# Tracing mutations in a nanobody against a carboxymuconolactone decarboxylase-like protein

The starting design was a nanobody (VHH) of 113 residues, modelled against a mostly helical site on a carboxymuconolactone decarboxylase-like domain-containing protein from Pseudomonadota. Every structure and binding effect described here was computed, and none was measured.

Target sequence: MSDNSYWDAGYAHMVRMMGPEFAKAMEVNAGSGGFAADVGKMAVEFAFGAVWSRPGLELKHRSAVVIGALIASRQPDELRNHLRFGLNNGLSVEEIQEIIIQTLPYVGFPAVSSALGVAIEVLRERGLDGGMRSAEESGLL

Starting nanobody: EVQLVESGGGVVQPGGSLRLSCVASRIKVRNYVLAWYRQTPGNQRDWLATIITNGFIVYADSVKGRFTVSRDNAKNTVYLQMNSLRPEDTALYYCRDSYDGYWGQGTLVTVSS

Backbone model:
Amino acid sequence: MSDNSYWDAGYAHMVRMMGPEFAKAMEVNAGSGGFAADVGKMAVEFAFGAVWSRPGLELKHRSAVVIGALIASRQPDELRNHLRFGLNNGLSVEEIQEIIIQTLPYVGFPAVSSALGVAIEVLRERGLDGGMRSAEESGLL
Amino acid sequence: EVQLVESGGGVVQPGGSLRLSCVASRIKVRNYVLAWYRQTPGNQRDWLATIITNGFIVYADSVKGRFTVSRDNAKNTVYLQMNSLRPEDTALYYCRDSYDGYWGQGTLVTVSS
Repeated sequence: MSDNSYWDAGYAHMVRMMGPEFAKAMEVNAGSGGFAADVGKMAVEFAFGAVWSRPGLELKHRSAVVIGALIASRQPDELRNHLRFGLNNGLSVEEIQEIIIQTLPYVGFPAVSSALGVAIEVLRERGLDGGMRSAEESGLL
Repeated sequence: EVQLVESGGGVVQPGGSLRLSCVASRIKVRNYVLAWYRQTPGNQRDWLATIITNGFIVYADSVKGRFTVSRDNAKNTVYLQMNSLRPEDTALYYCRDSYDGYWGQGTLVTVSS
């Protein structure tokens, strides 16, 4: 049983950012004793509970930093999650575009092109893409 | 908006099996966290299982070992394979997306002699 405030704060962040079904899955996995269950526990307690909960930077700015890092490391699946988090943390469509553009001088066009594809899919899911409804109609997939 | 459509429910004898389907639109299931729930009349919806984007699946203790979740990305469908069914498994079964919280309309499973 976790009595520490890092777990509680981290779990709350996961619910807000990924939804209650994701948070429930991470809770069950963390308590399972299964392969690498401690990595899931550390994600809740350390990444979300300790790091994301720090007061010295607003959540949307934290999202911008993470989005940039994931574009640079070419991690499109995790980038998708963190674009969703960024919207939930208050990033606007314009801010997401500027974050992606800001990375261009440092990561190059192929990484940015990949990031744009992921971003358009996330924006489409939220109805923020100007009405595009399919990958075929978007021309980006 | 995300739309989820459940199907595959029906009447089955105790000990039988059914496979439920949750077909998604406007999203790719490989990119979404989806969960199965069930509800009996007069009760809250019970969580059964969650599948996350990397394919990892977590089950509620009440169904672990009897129910299996799988995902078919080509058909954009998540399945719930229910084995060794019991009368208490009689319920309306739902899928739900974790990000926006949309529910499907549900599919009825009845386990009776």

Residues are numbered sequentially along each chain, without an antibody numbering scheme.

The nanobody sat across two patches. On the first, its Tyr37, Thr50, Arg96 and Ser98 surrounded target Glu21, while its Val33, Ile52, Phe56 and Val58 covered target Phe22, Ala25, Val28 and Asn29. On the second, CDR1 and CDR3 met the target's charged Arg80, Arg84, Glu121, Glu125 and Arg126. Each trial mutated the parent sequence, meaning the best design up to that point.

## Trial 1

The CDR2 mutation p.Thr53Gln was disfavored by the calculation. The binder's Thr53 had made no steady contact with the target, yet with the longer glutamine the complex could not be modelled confidently. No lost interaction explained this, and the parent sequence was kept.

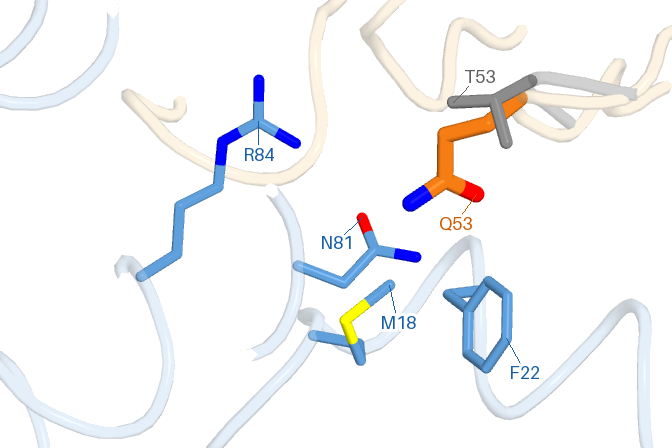
The p.Thr53Gln variant laid onto the parent pose near target Met18, Phe22, Asn81 and Arg84, with the old side chain gray, the new one orange and target residues blue. Here and below, any dashes link polar atoms that lie close in one sampled model; the text follows the consensus of the predictions, so the two can differ.

## Trial 2

Two CDR3 mutations, p.Arg96Gly and p.Tyr99Arg, were strongly disfavored and were dropped. Arg96 had formed a salt bridge with target Glu21, while Tyr99 had rested on target Met18 and Arg84 and hydrogen-bonded to Asn81 and Arg84. The variant had no reliable pose. Glycine cannot supply the bridge, and an arginine at 99 might be repelled by Arg84, so either could have been responsible.

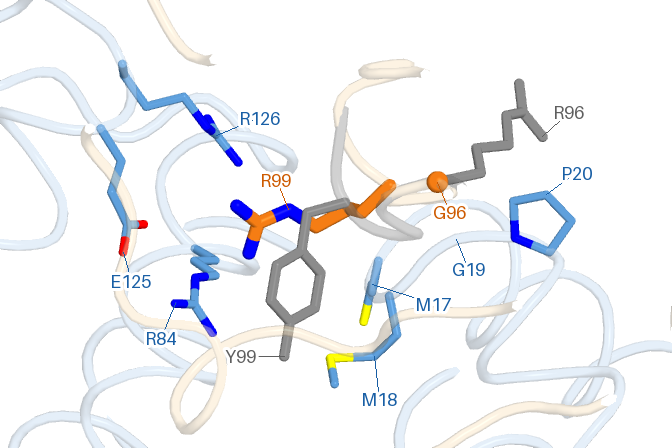
The p.Arg96Gly and p.Tyr99Arg variant laid onto the parent pose, with target Met18, Pro20, Arg84 and Arg126.

## Trial 3

The calculation favored p.Thr50Val in CDR2. Threonine had touched target Glu21 and Ala25 and hydrogen-bonded to the Glu21 backbone. Valine, which has a methyl group in place of the hydroxyl, gave up that bond but kept both packing contacts. A nonpolar group may have suited the surface beside Ala25 in this background. The variant became the parent sequence.

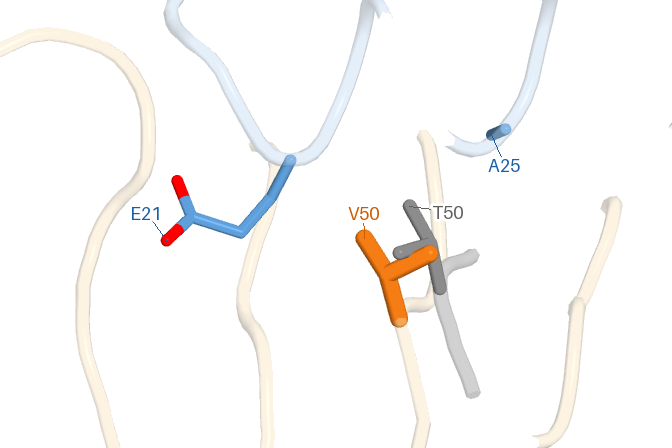
The p.Thr50Val mutation beside target Glu21 and Ala25.

## Trial 4

With p.Ile27Val in CDR1, the calculation was essentially indifferent. Isoleucine had only grazed target Glu125, whereas the shorter valine settled against it, and the binder's Glu1 gained a backbone-to-backbone hydrogen bond with the same residue. These added contacts brought no clear predicted benefit, so Ile27 stayed.

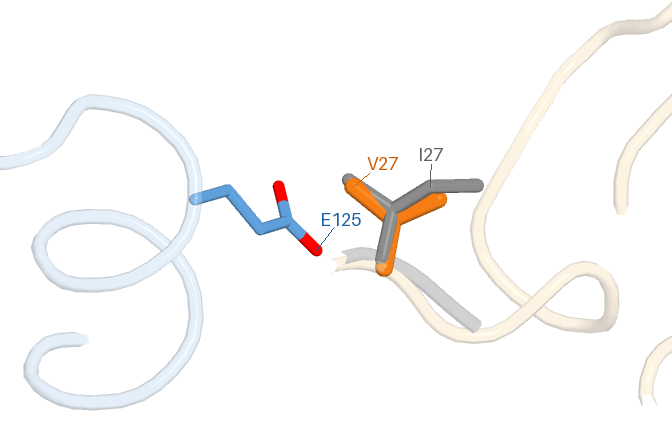
The p.Ile27Val mutation next to target Glu125.

## Trial 5

This trial combined p.Asn31Tyr and p.Tyr32His in CDR1, p.Val58Gln in CDR2 and p.Arg96His in CDR3, and the set was heavily disfavored. In the parent, Asn31 had met target Arg80 and Arg84, Tyr32 had leaned on Glu125, Val58 had covered Ala25 and Val28, and Arg96 had paired with Glu21.

No dependable pose emerged, and the set was discarded. A shorter, mostly neutral histidine would replace the salt bridge poorly, and glutamine would put a polar group on a hydrophobic patch, but no single cause could be isolated.

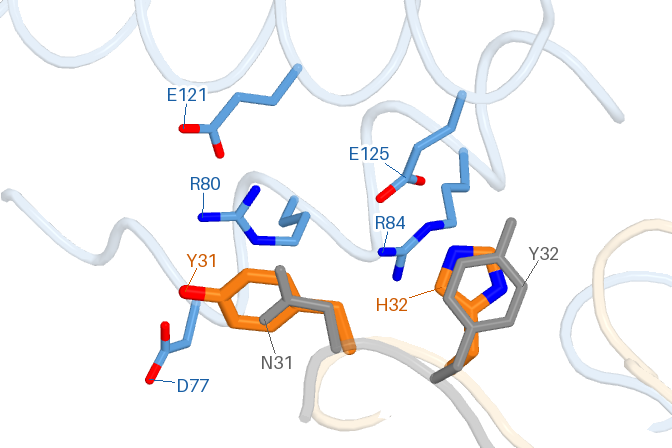
The p.Asn31Tyr and p.Tyr32His mutations with target Asp77, Arg80, Arg84, Glu121 and Glu125.

## Trial 6

The CDR1 pair p.Asn31Glu and p.Val33Tyr was also disfavored by a wide margin. Asn31 had lain against target Arg80, with a backbone hydrogen bond to Arg84, and Val33 had touched target Phe22. Glutamate might seem a good partner for two arginines, but the variant could not be placed with confidence. Tyrosine may have been too bulky beside Phe22, although it was not tested alone. Neither mutation was kept.

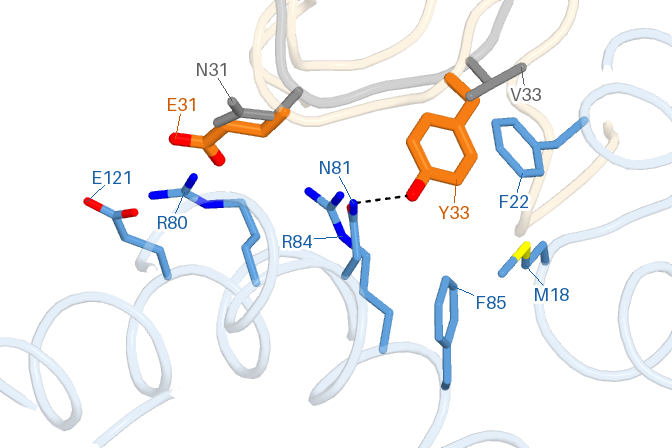
The p.Asn31Glu and p.Val33Tyr mutations near target Phe22, Arg80 and Arg84.

## Trial 7

Pairing p.Lys28Thr in CDR1 with the CDR2 reversion p.Val50Thr gave a variant that the calculation disfavored. Lys28 had brushed target Glu121, and its replacement only skimmed Glu125. Thr50 recovered its hydrogen bond to the Glu21 backbone and still touched Ala25, but no longer packed on Glu21.

The binder's Tyr32 and Trp47 gained contacts with target Arg84 and Val28, respectively. The setback could have come from the reversion, the loss of a positive charge near Glu121, or both. The parent sequence was unchanged.

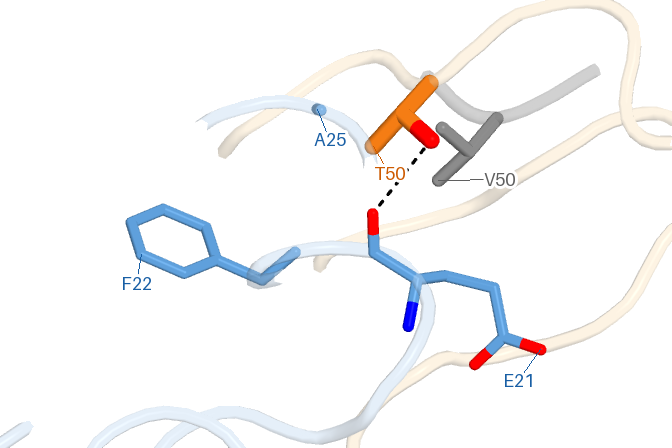
The p.Val50Thr mutation with target Glu21, Phe22 and Ala25.

## Trial 8

On its own, p.Ser98Asn in CDR3 was sharply disfavored. Serine had nestled where the target's Glu21 helix begins, hydrogen-bonding to the backbone of Met18, Glu21 and Phe22 and to the Glu21 side chain. With asparagine, the pose became uncertain. Asparagine can also form hydrogen bonds, so its greater size was the likelier problem. Ser98 was retained.

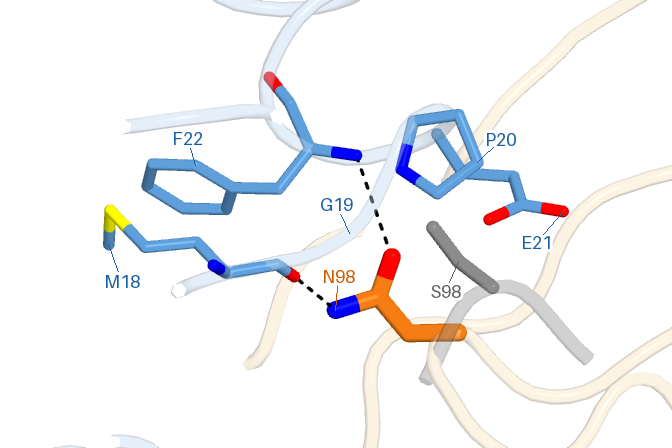
The p.Ser98Asn mutation beside target residues Met18 through Phe22.

## Trial 9

Together, p.Tyr32Phe in CDR1 and p.Tyr99Met in CDR3 were favored by the calculation. Phe32 rested on target Glu125 as tyrosine had. Met99 preserved the packing on target Met18 and Arg84 while giving up a hydrogen bond to Arg84. Flexible methionine may have fitted better between Met18 and the arginine's hydrocarbon stem, though the gain could not be assigned to either mutation. Both were carried forward.

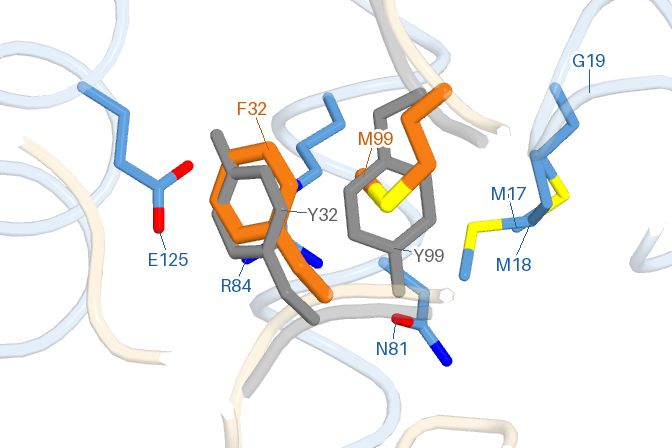
The p.Tyr32Phe and p.Tyr99Met mutations with target Met18, Asn81, Arg84 and Glu125.

## Trial 10

The calculation strongly disfavored p.Ile52Arg in CDR2 combined with p.Met99Phe in CDR3. Ile52 had made a hydrophobic contact with target Phe22, and Met99 had lain against target Met18 and Arg84. The variant yielded no trustworthy pose and was set aside. Burying a long, charged arginine beside Phe22 was a plausible cost, but the rigid ring at 99 could have contributed.

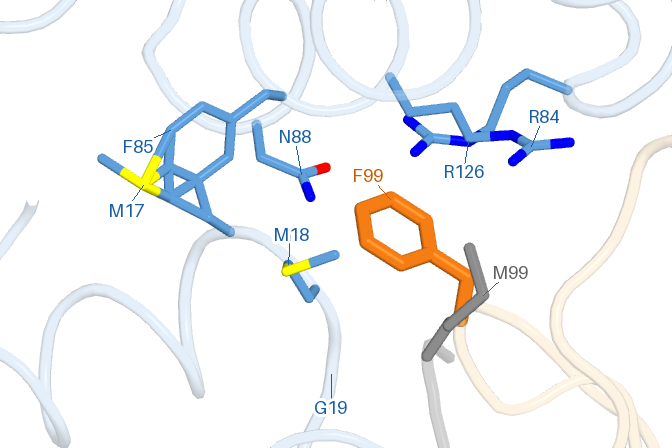
The p.Met99Phe mutation among target Met18, Arg84, Phe85 and Asn88.

## Trial 11

The CDR2 mutation p.Phe56Thr was neither favored nor disfavored. Phenylalanine had rested on target Asn29, while the smaller threonine made no lasting contact. That packing therefore appeared to add little to predicted binding. With no gain, the parent sequence kept Phe56.

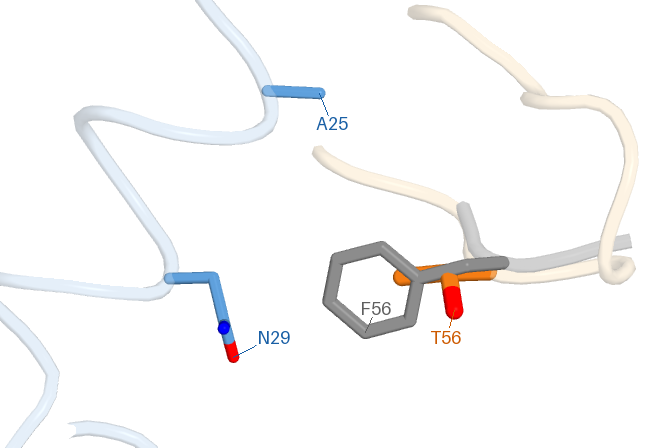
The p.Phe56Thr mutation near target Ala25 and Asn29.

## Trial 12

Introducing p.Arg96Tyr in CDR3 was disfavored by the calculation. Tyrosine lay against target Glu21 but could not replace the salt bridge. The binder's Ser98 also lost its hydrogen bonds to the backbone of target Met18 and Phe22, and its Lys28 lost a salt bridge with Glu121. This single mutation suggested that Arg96 both complemented Glu21 and helped position the rest of the interface. Arginine was kept.

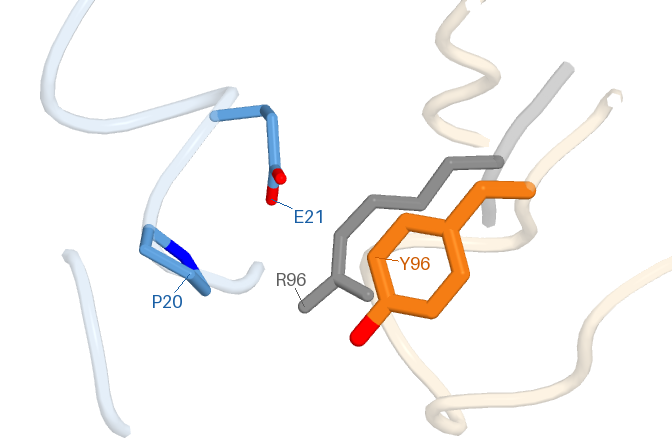
The p.Arg96Tyr mutation beside target Pro20 and Glu21.

## Trial 13

The combination of p.Asn31His and p.Phe32His in CDR1, p.Val50Thr in CDR2 and p.Ser98Gly in CDR3 was favored and became the parent sequence. His31 kept the packing on target Arg80 and added a hydrogen bond to it, while the backbone bond to Arg84 disappeared. His32 similarly added a hydrogen bond to its packing on target Glu125. Thr50 touched Glu21 as valine had. Gly98 gave up serine's hydrogen bonds and only lightly met target Met18 through Glu21.

Elsewhere, the binder's Asp100 gained a salt bridge with target Arg84, and its Val33 reached Glu21. Its Trp47 lost contact with target Lys24, and its Arg30 came close to the like-charged Arg80.

Histidine can both pack and hydrogen-bond, which may have suited this charged patch, and glycine may have let CDR3 settle differently. No mutation could be credited alone. His32 and Thr50 had each appeared in a disfavored set, showing how much the accompanying mutations mattered.

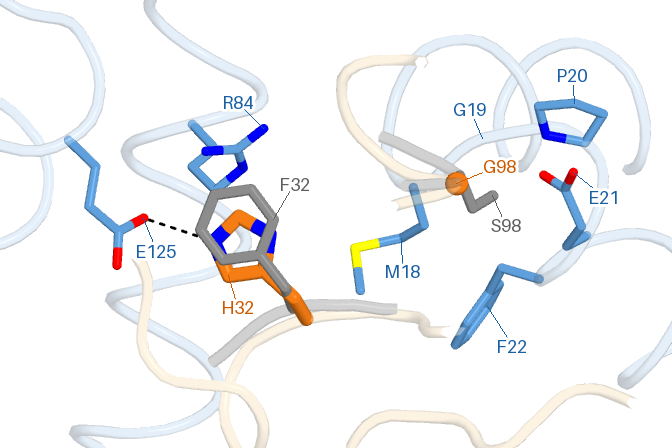
The p.Ser98Gly and p.Phe32His mutations with target Met18 through Phe22, Arg84 and Glu125.

## Trial 14

A set comprising p.His31Tyr and p.His32Tyr in CDR1, p.Ile52Val in CDR2 and p.Met99Phe in CDR3 was disfavored. The tyrosines still packed on target Arg80 and Glu125 but lost the histidines' hydrogen bonds, although Tyr31 made a backbone bond to Arg84. Val52 stayed on target Phe22, and Phe99 exchanged Met18 for Phe22 while still touching Arg84.

The binder's Asp100 switched its salt bridge from target Arg84 to Arg126, its Thr53 reached Phe22, its Val33 left Glu21, and its Arg30 moved away from Arg80. The lost hydrogen bonds may have outweighed the gains, and the set was not adopted. Still, Tyr31 and Phe99 proved compatible with a pose, so neither necessarily explained trials 5 and 10.

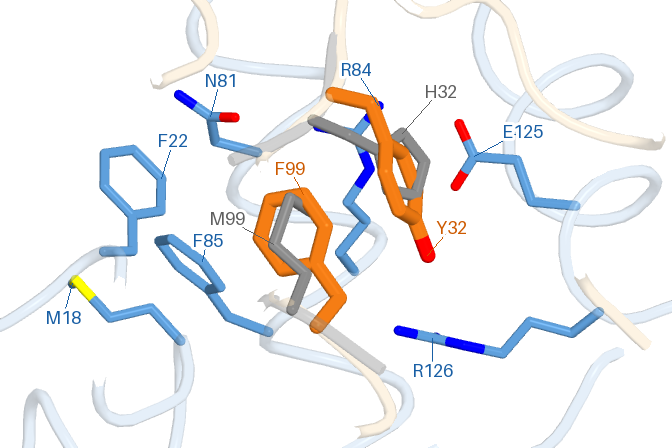
The p.Met99Phe and p.His32Tyr mutations with target Met18, Phe22, Arg84 and Glu125.

## Trial 15

For p.Val33Phe in CDR1 with p.Gly98Arg in CDR3, the calculation was strongly unfavorable. Val33 had fitted against target Glu21 and Phe22, and Gly98 had lain beside Met18 through Glu21. No convincing pose was found. Both mutations added bulk where larger residues had fared poorly in trials 6 and 8, which pointed to crowding. The parent sequence was retained.

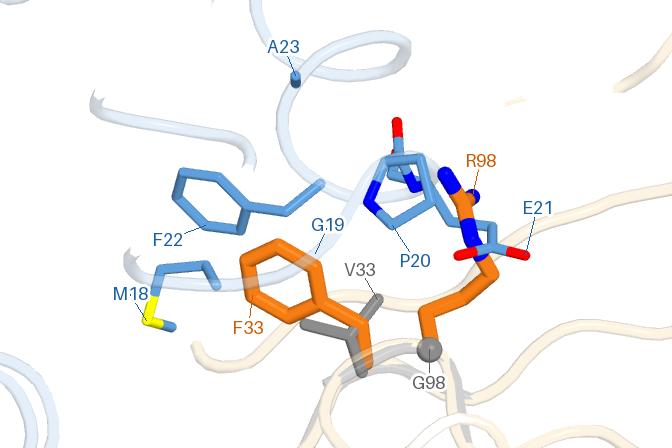
The p.Val33Phe and p.Gly98Arg variant laid onto the parent pose, with target residues Met18 through Ala23.

## The resulting design

The best design came from trial 13. It had a confidently modelled interface and was strongly favored over the start. Because position 50 had returned to threonine, its net mutations were p.Asn31His, p.Tyr32His, p.Ser98Gly and p.Tyr99Met.

Final nanobody: EVQLVESGGGVVQPGGSLRLSCVASRIKVRHHVLAWYRQTPGNQRDWLATIITNGFIVYADSVKGRFTVSRDNAKNTVYLQMNSLRPEDTALYYCRDGMDGYWGQGTLVTVSS

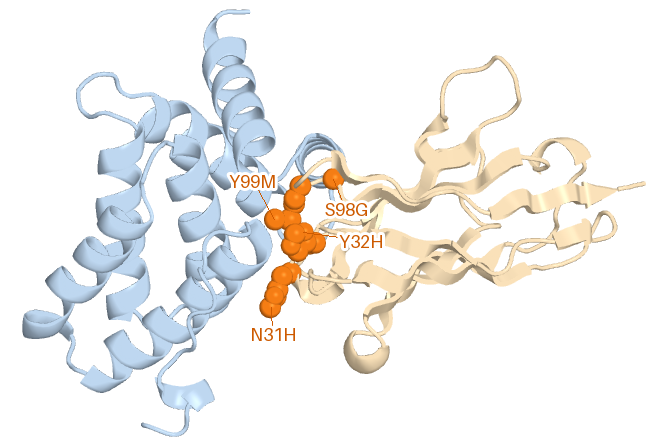
The whole final complex, with the target pale blue, the binder pale orange and side chains that differ from the start as orange spheres.

## What the target wants from a binder

The predictions favored an arginine at binder position 96 to pair with target Glu21, which also took a hydrogen bond from the binder's Tyr37. Nearby, they favored a very small residue at 98, serine or glycine. Aliphatic side chains at binder positions 33, 52 and 58 covered target Phe22, Ala25 and Val28. Position 50 accepted valine or threonine depending on the background, and the ring at 56 was dispensable.

On the charged patch, the favored arrangement had binder histidines at 31 and 32 bonding to target Arg80 and Glu125, Met99 lying against target Met18 and Arg84, and Asp100 pairing with Arg84. The evidence for these came from combined mutations.

The clearest changes to avoid, according to the predictions, were replacing Arg96, enlarging position 98 and placing glutamine at 53. Aromatic residues at 33 and arginine at 52 or 99 were also suspect, though they were tested only alongside other mutations.